# Substitutions in a minibinder against an I9 family protease inhibitor

The target was a protease inhibitor I9 family protein from Bacillaceae, possibly a single domain of it. Its binding site combined a strand ending in a tail rich in proline and tyrosine, a loop with nonpolar side chains, and one face of a helix.

Target sequence: MPTIYVDPLITMNTNEEITLIIHFRTLPAHAAVAIAKSSGYSLSQEKAEQEVEASHLRFRRDVQRFLSEVGIPFKINHIYKTVFNGVSLSIQGNKIPVLLQSPEIAAIYANKEFKINPPYLQY

Starting 85-residue binder: GESEEEREARVKKRFAEIMNRLIPLIAEERARNGQPDDGDSVTVSGPNLPMMREIALAEMPAEDSDLVLRNFNRFMERLEEENAQ

Backbone model:
Amino acid sequence: MPTIYVDPLITMNTNEEITLIIHFRTLPAHAAVAIAKSSGYSLSQEKAEQEVEASHLRFRRDVQRFLSEVGIPFKINHIYKTVFNGVSLSIQGNKIPVLLQSPEIAAIYANKEFKINPPYLQY
Amino acid sequence: GESEEEREARVKKRFAEIMNRLIPLIAEERARNGQPDDGDSVTVSGPNLPMMREIALAEMPAEDSDLVLRNFNRFMERLEEENAQ
């Protein structure tokens, strides 16, 4: 079983709803293409995008199987595919271990955001 | 050959070009998700940051990785300073 990184800020010993940022093992297409090229392989943007779409389909089947079918409420708030591949998902903290059965999950993070102000990067 | 000063300038320029390409992609996705930002500022989720680092490392020559990481760390320092207000 591959390890999953769990952000230390996440509290699982609660019945309160926690919003997680879930990072999938499948890389976003841009990263996958760049890494393939740097490793000496060719990977088209289109094929990498198909792998991203497939990862979201598999994840949705997982949450249906592990959560919906056993009556555990959750909400996928937002879907991210471009600069990281994953979702924002809300679930009761004490149900997070059930969610982590999905093999698509590489990491979960607290819902922390940063603002990048212009000018972005100068040179 | 290239001096160290010239190498630092080249890597800084290329790093900035990569990051300035990725930041609007994040903003465009946020808008499609119904999460647009005001003005030209871009909100990023925490996982965006290490992924931007990995993309920059992958797009630049391996021998420049020390300078890529130095530039990324300076970007993170600025970002954390600006977000601490």
């Amino acid at each position: 079983m591959p390890t999953i990184y769990v952000d230390p800020l996440i509290t699982m010993n609660t019945n309160e709803e926690i919003t997680l940022i879930i990072h999938f093992r499948t890389l976003p297409a841009h990263a996958a293409v760049a890494i393939a090229k740097s490793s000496g392989y060719s990977l088209s943007q289109e094929k990498a995008e198909q792998e991203v779409e497939a990862s979201h389909l598999r994840f949705r089947r997982d949450v249906q199987r592990f959560l919906s079918e056993v009556g555990i409420p959750f909400k996928i708030n937002h879907i991210y595919k471009t600069v990281f591949n994953g979702v924002s998902l809300s679930i009761q903290g004490n149900k997070i271990p059930v969610l982590l059965q999905s093999p698509e999950i590489a990491a979960i993070y607290a819902n922390k955001e940063f603002k990048i102000n212009p000018p972005y990067l100068q040179y | 050959g290239e001096s160290e000063e010239e190498r630092e300038a080249r890597v800084k320029k290329r790093f900035a070009e990569i990051m300035n390409r990725l930041i609007p992609l994040i903003a465009e996705e946020r808008a499609r998700n119904g999460q647009p930002d005001d003005g030209d500022s871009v909100t990023v989720s925490g996982p965006n940051l290490p992924m931007m680092r990995e993309i920059a490392l992958a797009e630049m020559p391996a021998e420049d990785s020390d300078l890529v990481l130095r530039n990324f760390n300076r970007f993170m320092e600025r970002l954390e300073e600006e977000n601490a207000q």

All structures and binding effects here were computed, and none was measured.

In the starting model, the binder's short strand paired with the target's strand at F114 and I116. The binder's first helix reached from the target's tail (L121, Y123) to the target's H78 to V83 stretch. Its second helix lay against target F84, Y109 and A31, and its third covered target F114 and I116. Each variant was made from the running best, initially this design, and compared with it. Substitutions always refer to the binder.

## A16->E + E82->A

Predicted binding was essentially unchanged. In the first helix, A16 had rested on target L121 and Y123, whereas glutamate only grazed the tail. In the third helix, E82 had skimmed target N117, while alanine packed on target Y120. A loss and a gain may have cancelled, and the starting design remained the running best.

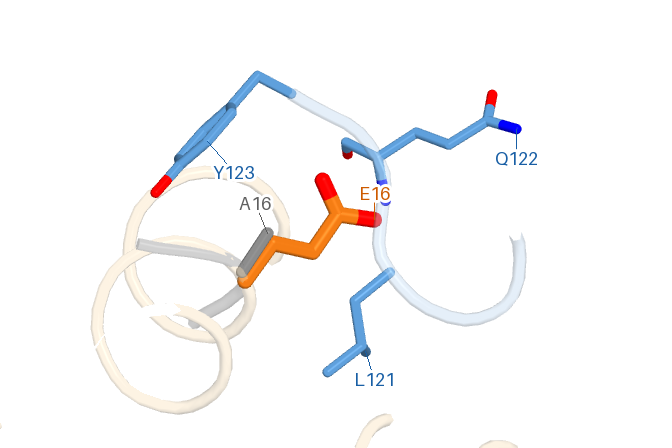
A16->E beside target L121, Q122 and Y123, with the old side chain in gray, the new one in orange and target residues in blue. Each close-up shows one of several predicted models, with close polar atoms joined by dashes; the text follows the consensus of the predictions, so the two can differ.

## M19->W + I55->F

This pair was predicted to impair binding and was dropped. Tryptophan in the first helix met target L121, as methionine had. In the second helix, phenylalanine extended the contact with target A31 to H30 and V83, while binder N20 stopped packing on target L121. The bulky rings may have been awkward to accommodate, but this variant could not separate their effects.

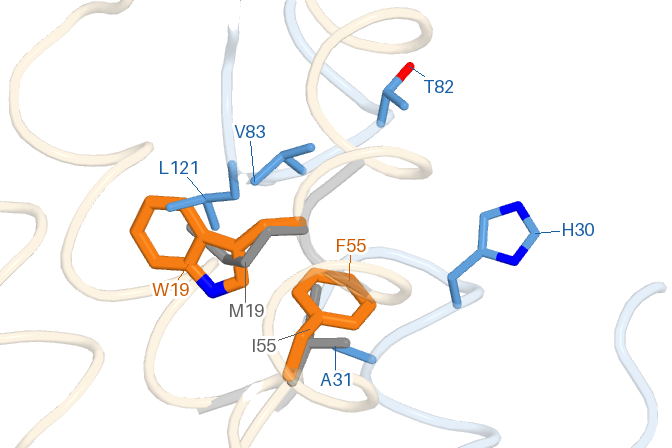
I55->F and M19->W with target H30, A31, T82, V83 and L121.

## M19->F + P47->H

The variant was a far poorer predicted binder. Position 19 still touched target L121, and histidine, near the start of the second helix, retained proline's partners, target I21, F84 and Y109. The contacts therefore left the decline unexplained. A polar ring might suit that nonpolar patch less than compact proline, though M19->F could also have contributed.

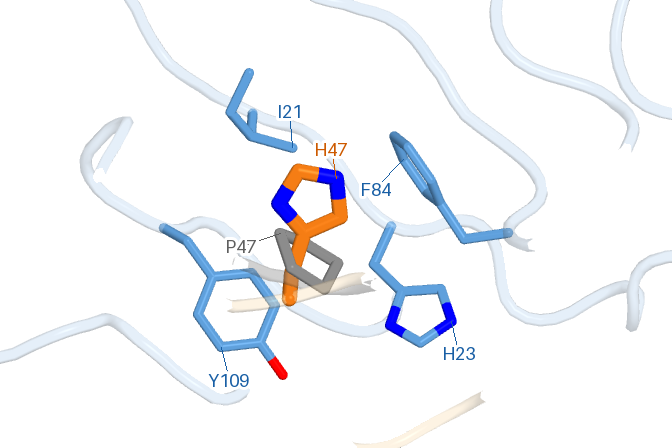
P47->H against target I21, H23, F84 and Y109.

## I23->M + E29->Y

Predicted binding was far weaker, and the complex could not be modelled with confidence. Both positions lay in the first helix. I23 had packed on target I116 and Y120. E29 had lain against target Y80 and T82, hydrogen bonding to the backbone of K81 and T82 and to the T82 side chain. Tyrosine cannot readily replace a carboxylate in such a network, which offered a plausible but unisolated cause.

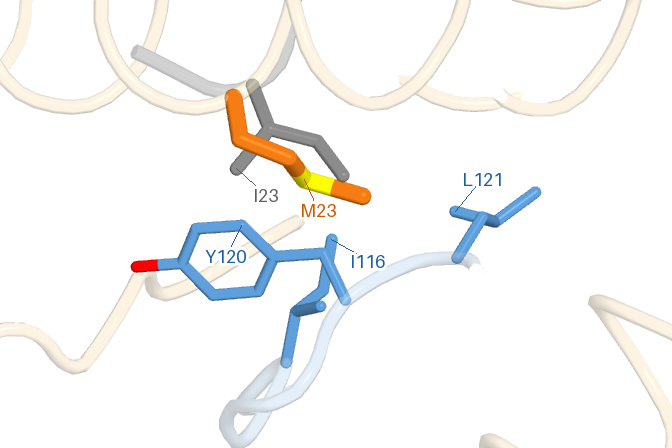
I23->M near target I116, Y120 and L121, with the variant laid onto the earlier design's pose.

## I55->L + L79->P

These substitutions were predicted to impair binding severely. Leucine at 55 kept the contact with target A31. Proline at 79 kept target F114 but lost I116, and binder F15 and A16 lost their packing on the target's tail. Proline lacks the backbone NH needed within a helix, so distortion of the third helix was a likely explanation.

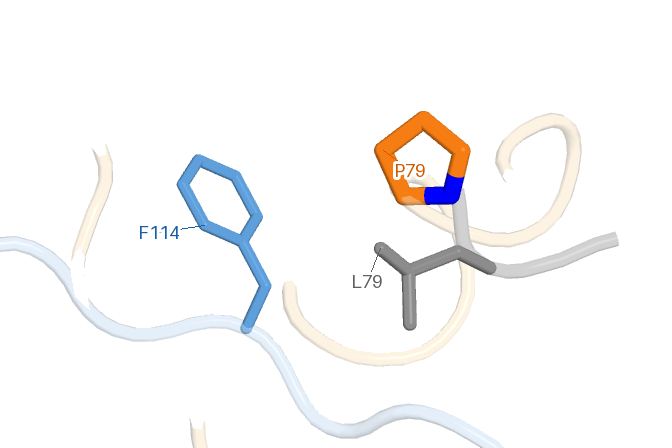
L79->P beside target F114, with the old binder laid onto the new pose.

## E54->L

The computed score hardly moved. E54, in the second helix, had no consistent target partner, while leucine packed on target I35. The pairing was chemically reasonable, but the extra nonpolar contact brought no evident benefit and was not kept.

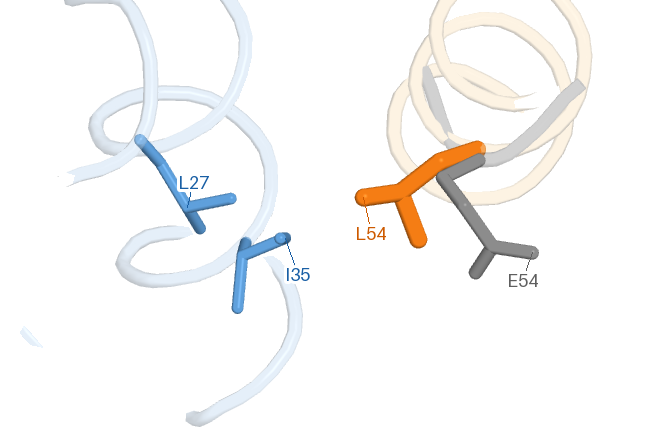
E54->L near target L27 and I35.

## L79->V

Valine left predicted binding about the same, and leucine was retained. The shorter side chain touched target F114 but no longer reached I116. That contact thus appeared dispensable, suggesting that its loss had not caused the steep decline of the proline variant.

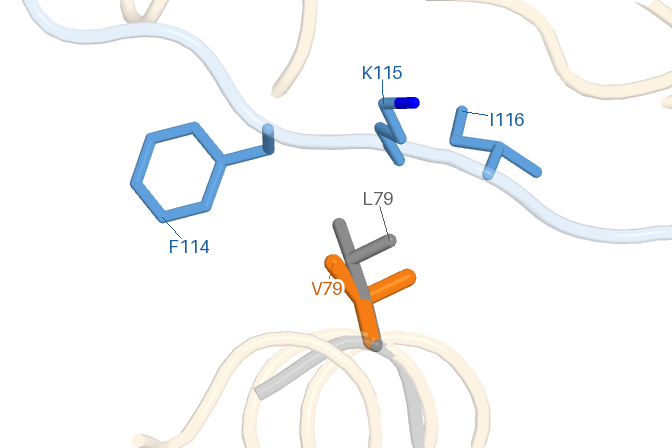
L79->V alongside target F114, K115 and I116.

## D40->S

This variant was comparable by the computed score and was not adopted. In the loop before the binder's strand, serine reproduced both the packing on target P118 and the hydrogen bond to target Y120. That bond used the binder's backbone, which probably explained why the charge was unnecessary.

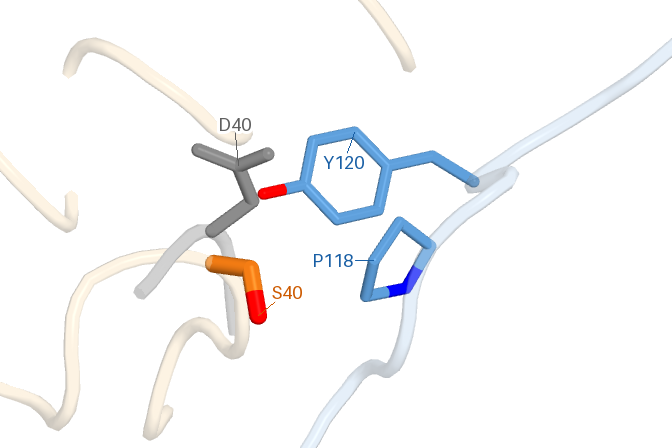
D40->S next to target P118 and Y120.

## N20->T

No clear change in binding was predicted. N20, in the first helix, had packed on target L121 and hydrogen bonded to its backbone, whereas threonine only brushed it. The bond apparently contributed little, perhaps because water could replace it. Asparagine stayed.

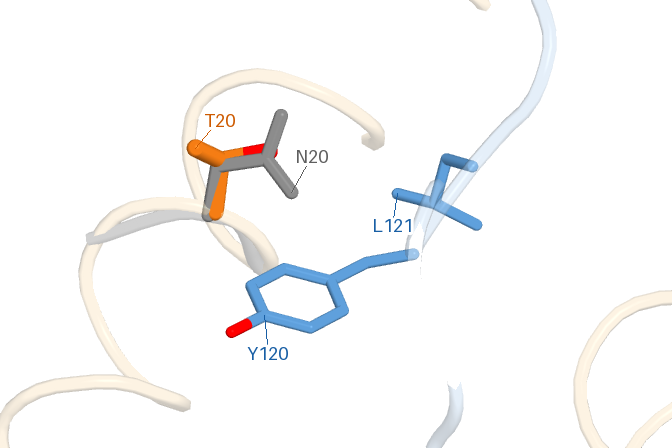
N20->T near target Y120 and L121.

## M19->A

Alanine made a poorer predicted binder. It still touched target L121, but binder N20 lost its packing on that residue, and binder L79 lost target F114. Methionine may have supported the surrounding packing. Since both aromatic replacements had also appeared in poorer predicted binders, its shape and flexibility may have mattered more than bulk.

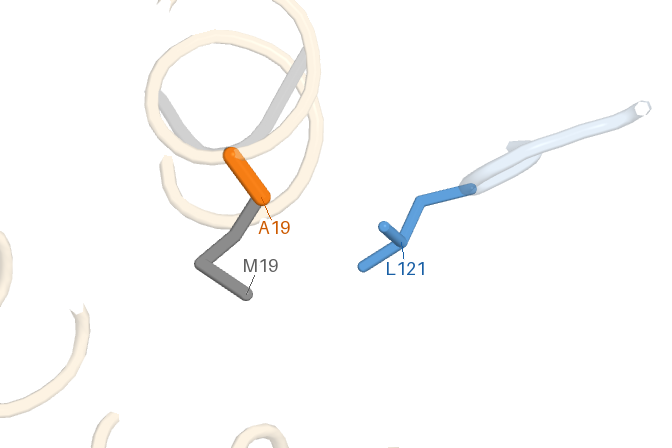
M19->A facing target L121.

## I55->F

On its own, phenylalanine had little effect on predicted binding and was not kept. It again added target H30 and V83 to the A31 contact, while the backbone bond between binder G46 and target K112 disappeared. This neutral result pointed to M19->W, alone or in combination, as the liability in the earlier pair.

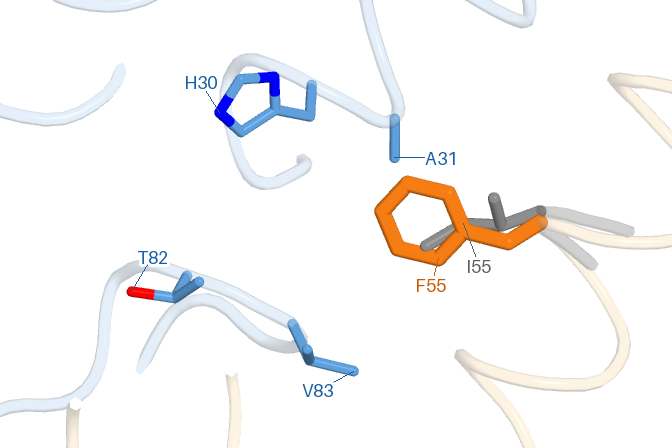
I55->F among target H30, A31, T82 and V83.

## L22->Q + L79->M

Predicted binding was weaker. L22, in the first helix, had packed on target V83, which the polar glutamine scarcely reached. Methionine at 79 retained target F114 and lost I116, just as the tolerated valine had. That made L22->Q the likelier cause, although neither substitution was tested alone.

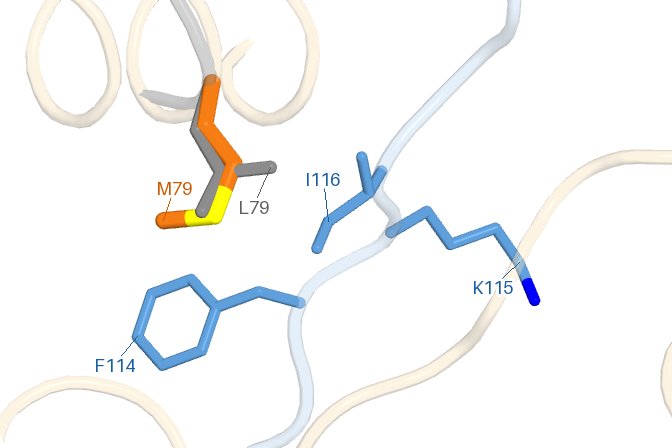
L79->M with target F114, K115 and I116.

## E82->D

Shortening this acidic side chain made no appreciable difference to predicted binding. Its marginal contact with target N117 vanished, as did the bond from binder R78 to the N117 backbone. This edge of the interface seemed tolerant, and the starting design remained the running best.

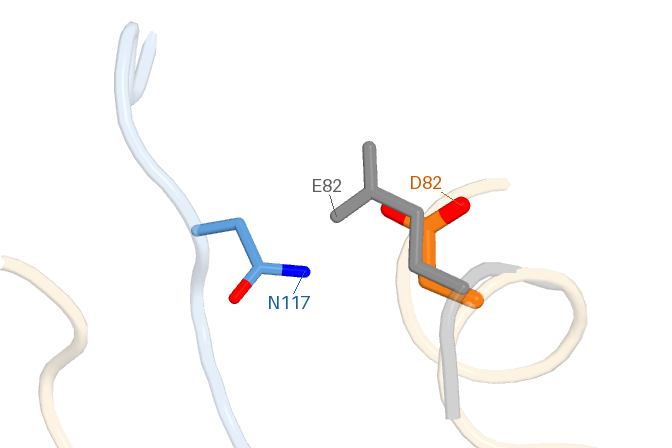
E82->D near target N117.

## N48->Q

Glutamine was predicted to improve binding, and the variant became the running best. Both amides, early in the second helix, packed on target F84. Elsewhere, binder R30 lost its salt bridge to target E113, and binder N20 and M51 lost packing on target L121 and F84, respectively. The longer side chain may have fitted better, but the contacts did not account for the gain.

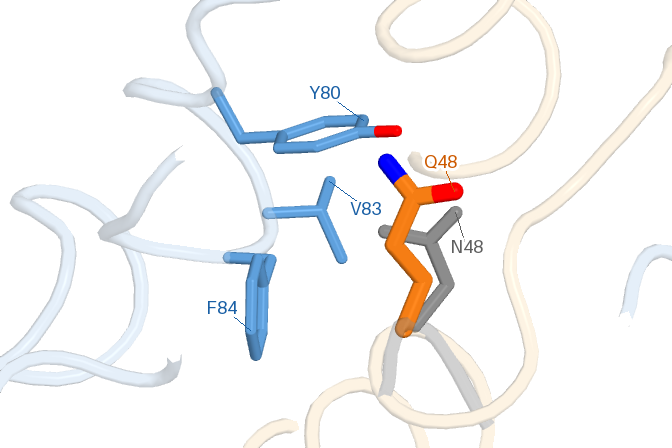
N48->Q beside target Y80, V83 and F84.

## G46->P + P47->A

This variant was inferior by the computed score, so the Q48 design stood. At the start of the second helix, proline at 46 exchanged glycine's backbone bond to target K112 for packing on target Y109 and K112. Alanine at 47 still met target I21, F84 and Y109, but with less surface to offer. Either the lost bond or the smaller side chain could have been costly.

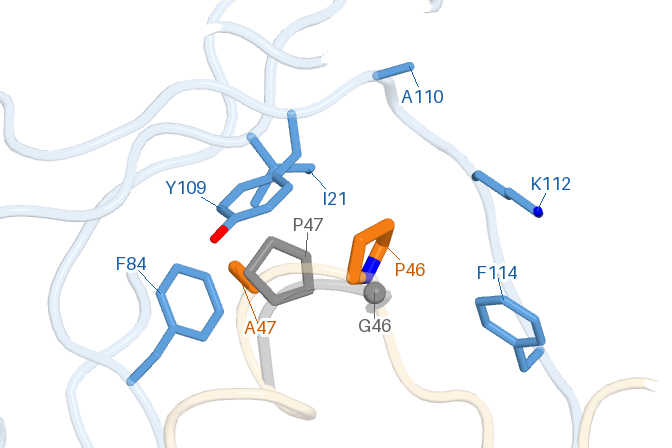
P47->A and G46->P with target I21, F84, Y109, A110, K112 and F114.

## I26->V + A58->G

Predicted binding held roughly level, and the pair was not carried forward. Valine in the first helix preserved the contact with target V83. In the second helix, A58 had packed on target A34 and I35, while glycine only skimmed A34 and S38. Binder Q48, M52 and I55 gained contacts with target V83, possibly compensating.

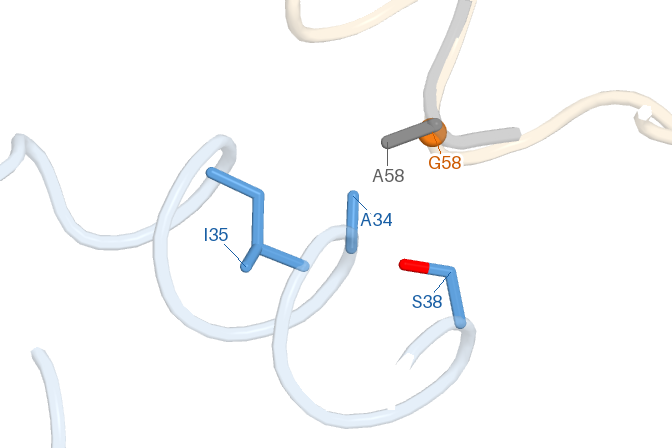
A58->G opposite target A34, I35 and S38.

## G46->P + Q48->N

The variant was a better predicted binder and became the running best. P46 again traded the backbone bond for packing on target Y109 and K112. The restored N48 touched target F84 and now hydrogen bonded to the backbone of target V83, while binder P47 gained target H23.

Proline is well suited to the start of a helix, and it may have stiffened this junction while covering the target's tyrosine ring. Its presence here suggested that P47->A had hurt the earlier pair, although position 48 also differed.

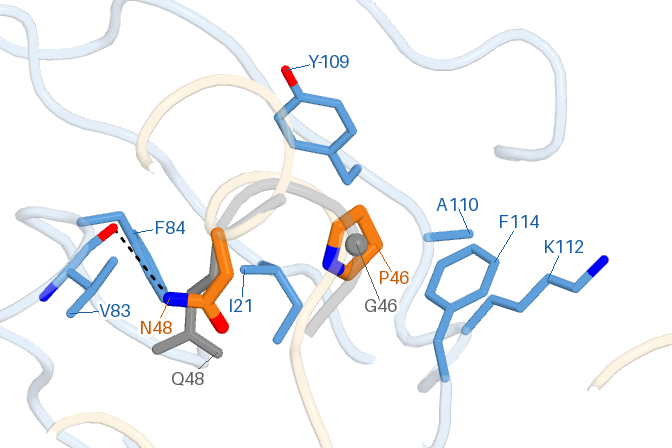
G46->P and Q48->N with target I21, V83, F84, Y109, A110, K112 and F114.

## P46->M + F75->M

The two methionines were predicted to impair binding and were dropped. M46 touched target Y109 and F114 instead of Y109 and K112, and binder N48 lost its bond to target V83. In the third helix, F75 had packed on target I116 and L121, whereas methionine had no lasting target contact. Lost rigidity, lost aromatic packing or both could have been responsible.

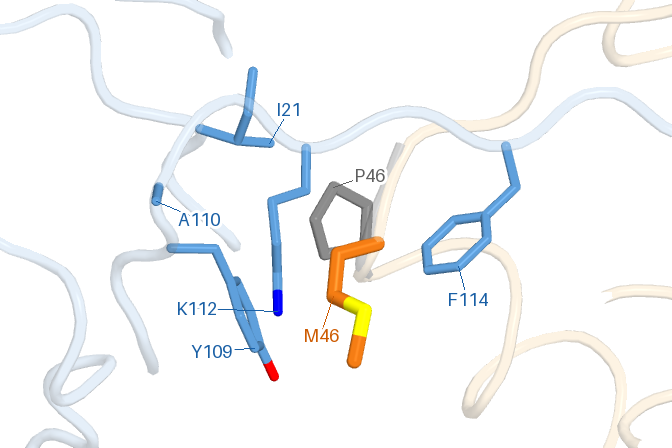
P46->M near target I21, Y109, A110, K112 and F114.

## R30->Y

The predicted effect on binding was negligible, and arginine was kept. Tyrosine in the first helix replaced the salt bridge to target E113 with packing on target Y80, and binder N48 again lost its bond to target V83. The salt bridge appeared replaceable, perhaps because aromatic contact offset its loss.

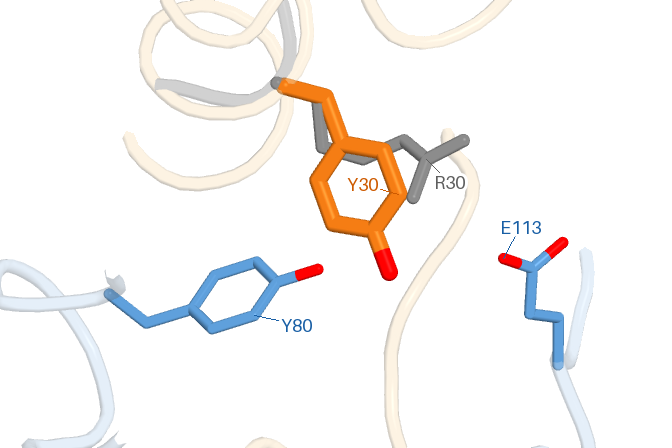
R30->Y with target Y80 and E113.

## The final design

The overall best was the G46->P + Q48->N variant: GESEEEREARVKKRFAEIMNRLIPLIAEERARNGQPDDGDSVTVSPPNLPMMREIALAEMPAEDSDLVLRNFNRFMERLEEENAQ

Its interface was modelled with confidence, and its predicted binding was far stronger than that of the starting design. Because position 48 had returned to asparagine, G46->P was the only net change, which tied the overall gain to that proline.

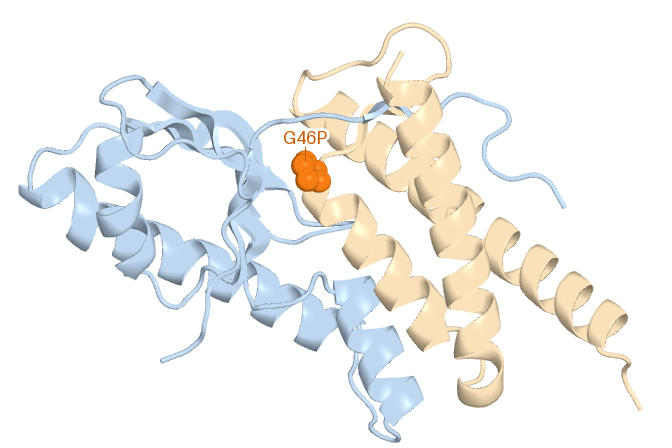
The whole final complex, with the target in pale blue, the binder in pale orange and the side chain that differs from the start as orange spheres.

## What the predictions favored against this target

The modelled interface rested on backbone pairing of binder V42 and V44 with target I116 and F114, flanked by nonpolar packing. The clearest preference was for proline at binder 46, against target Y109 and K112. Less directly, the predictions favored a second proline at 47, against target I21, F84 and Y109. An amide suited position 48 beside target F84, and methionine was preferred at 19, against target L121.

Paired substitutions gave more tentative support to a carboxylate at binder 29 for the target's K81 and T82 backbone. They likewise favored keeping binder L22 on target V83, binder I23 on target I116 and Y120, and binder F75 on target I116 and L121.

Binder positions 20, 30, 40, 54, 55 and 82 each tolerated a single substitution, and 79 accepted valine. The predictions argued against shrinking M19 and, less certainly, against aromatic rings there, replacing P47, or placing proline within the third helix. Extra contacts alone, as at 54 and 55, did not strengthen predicted binding.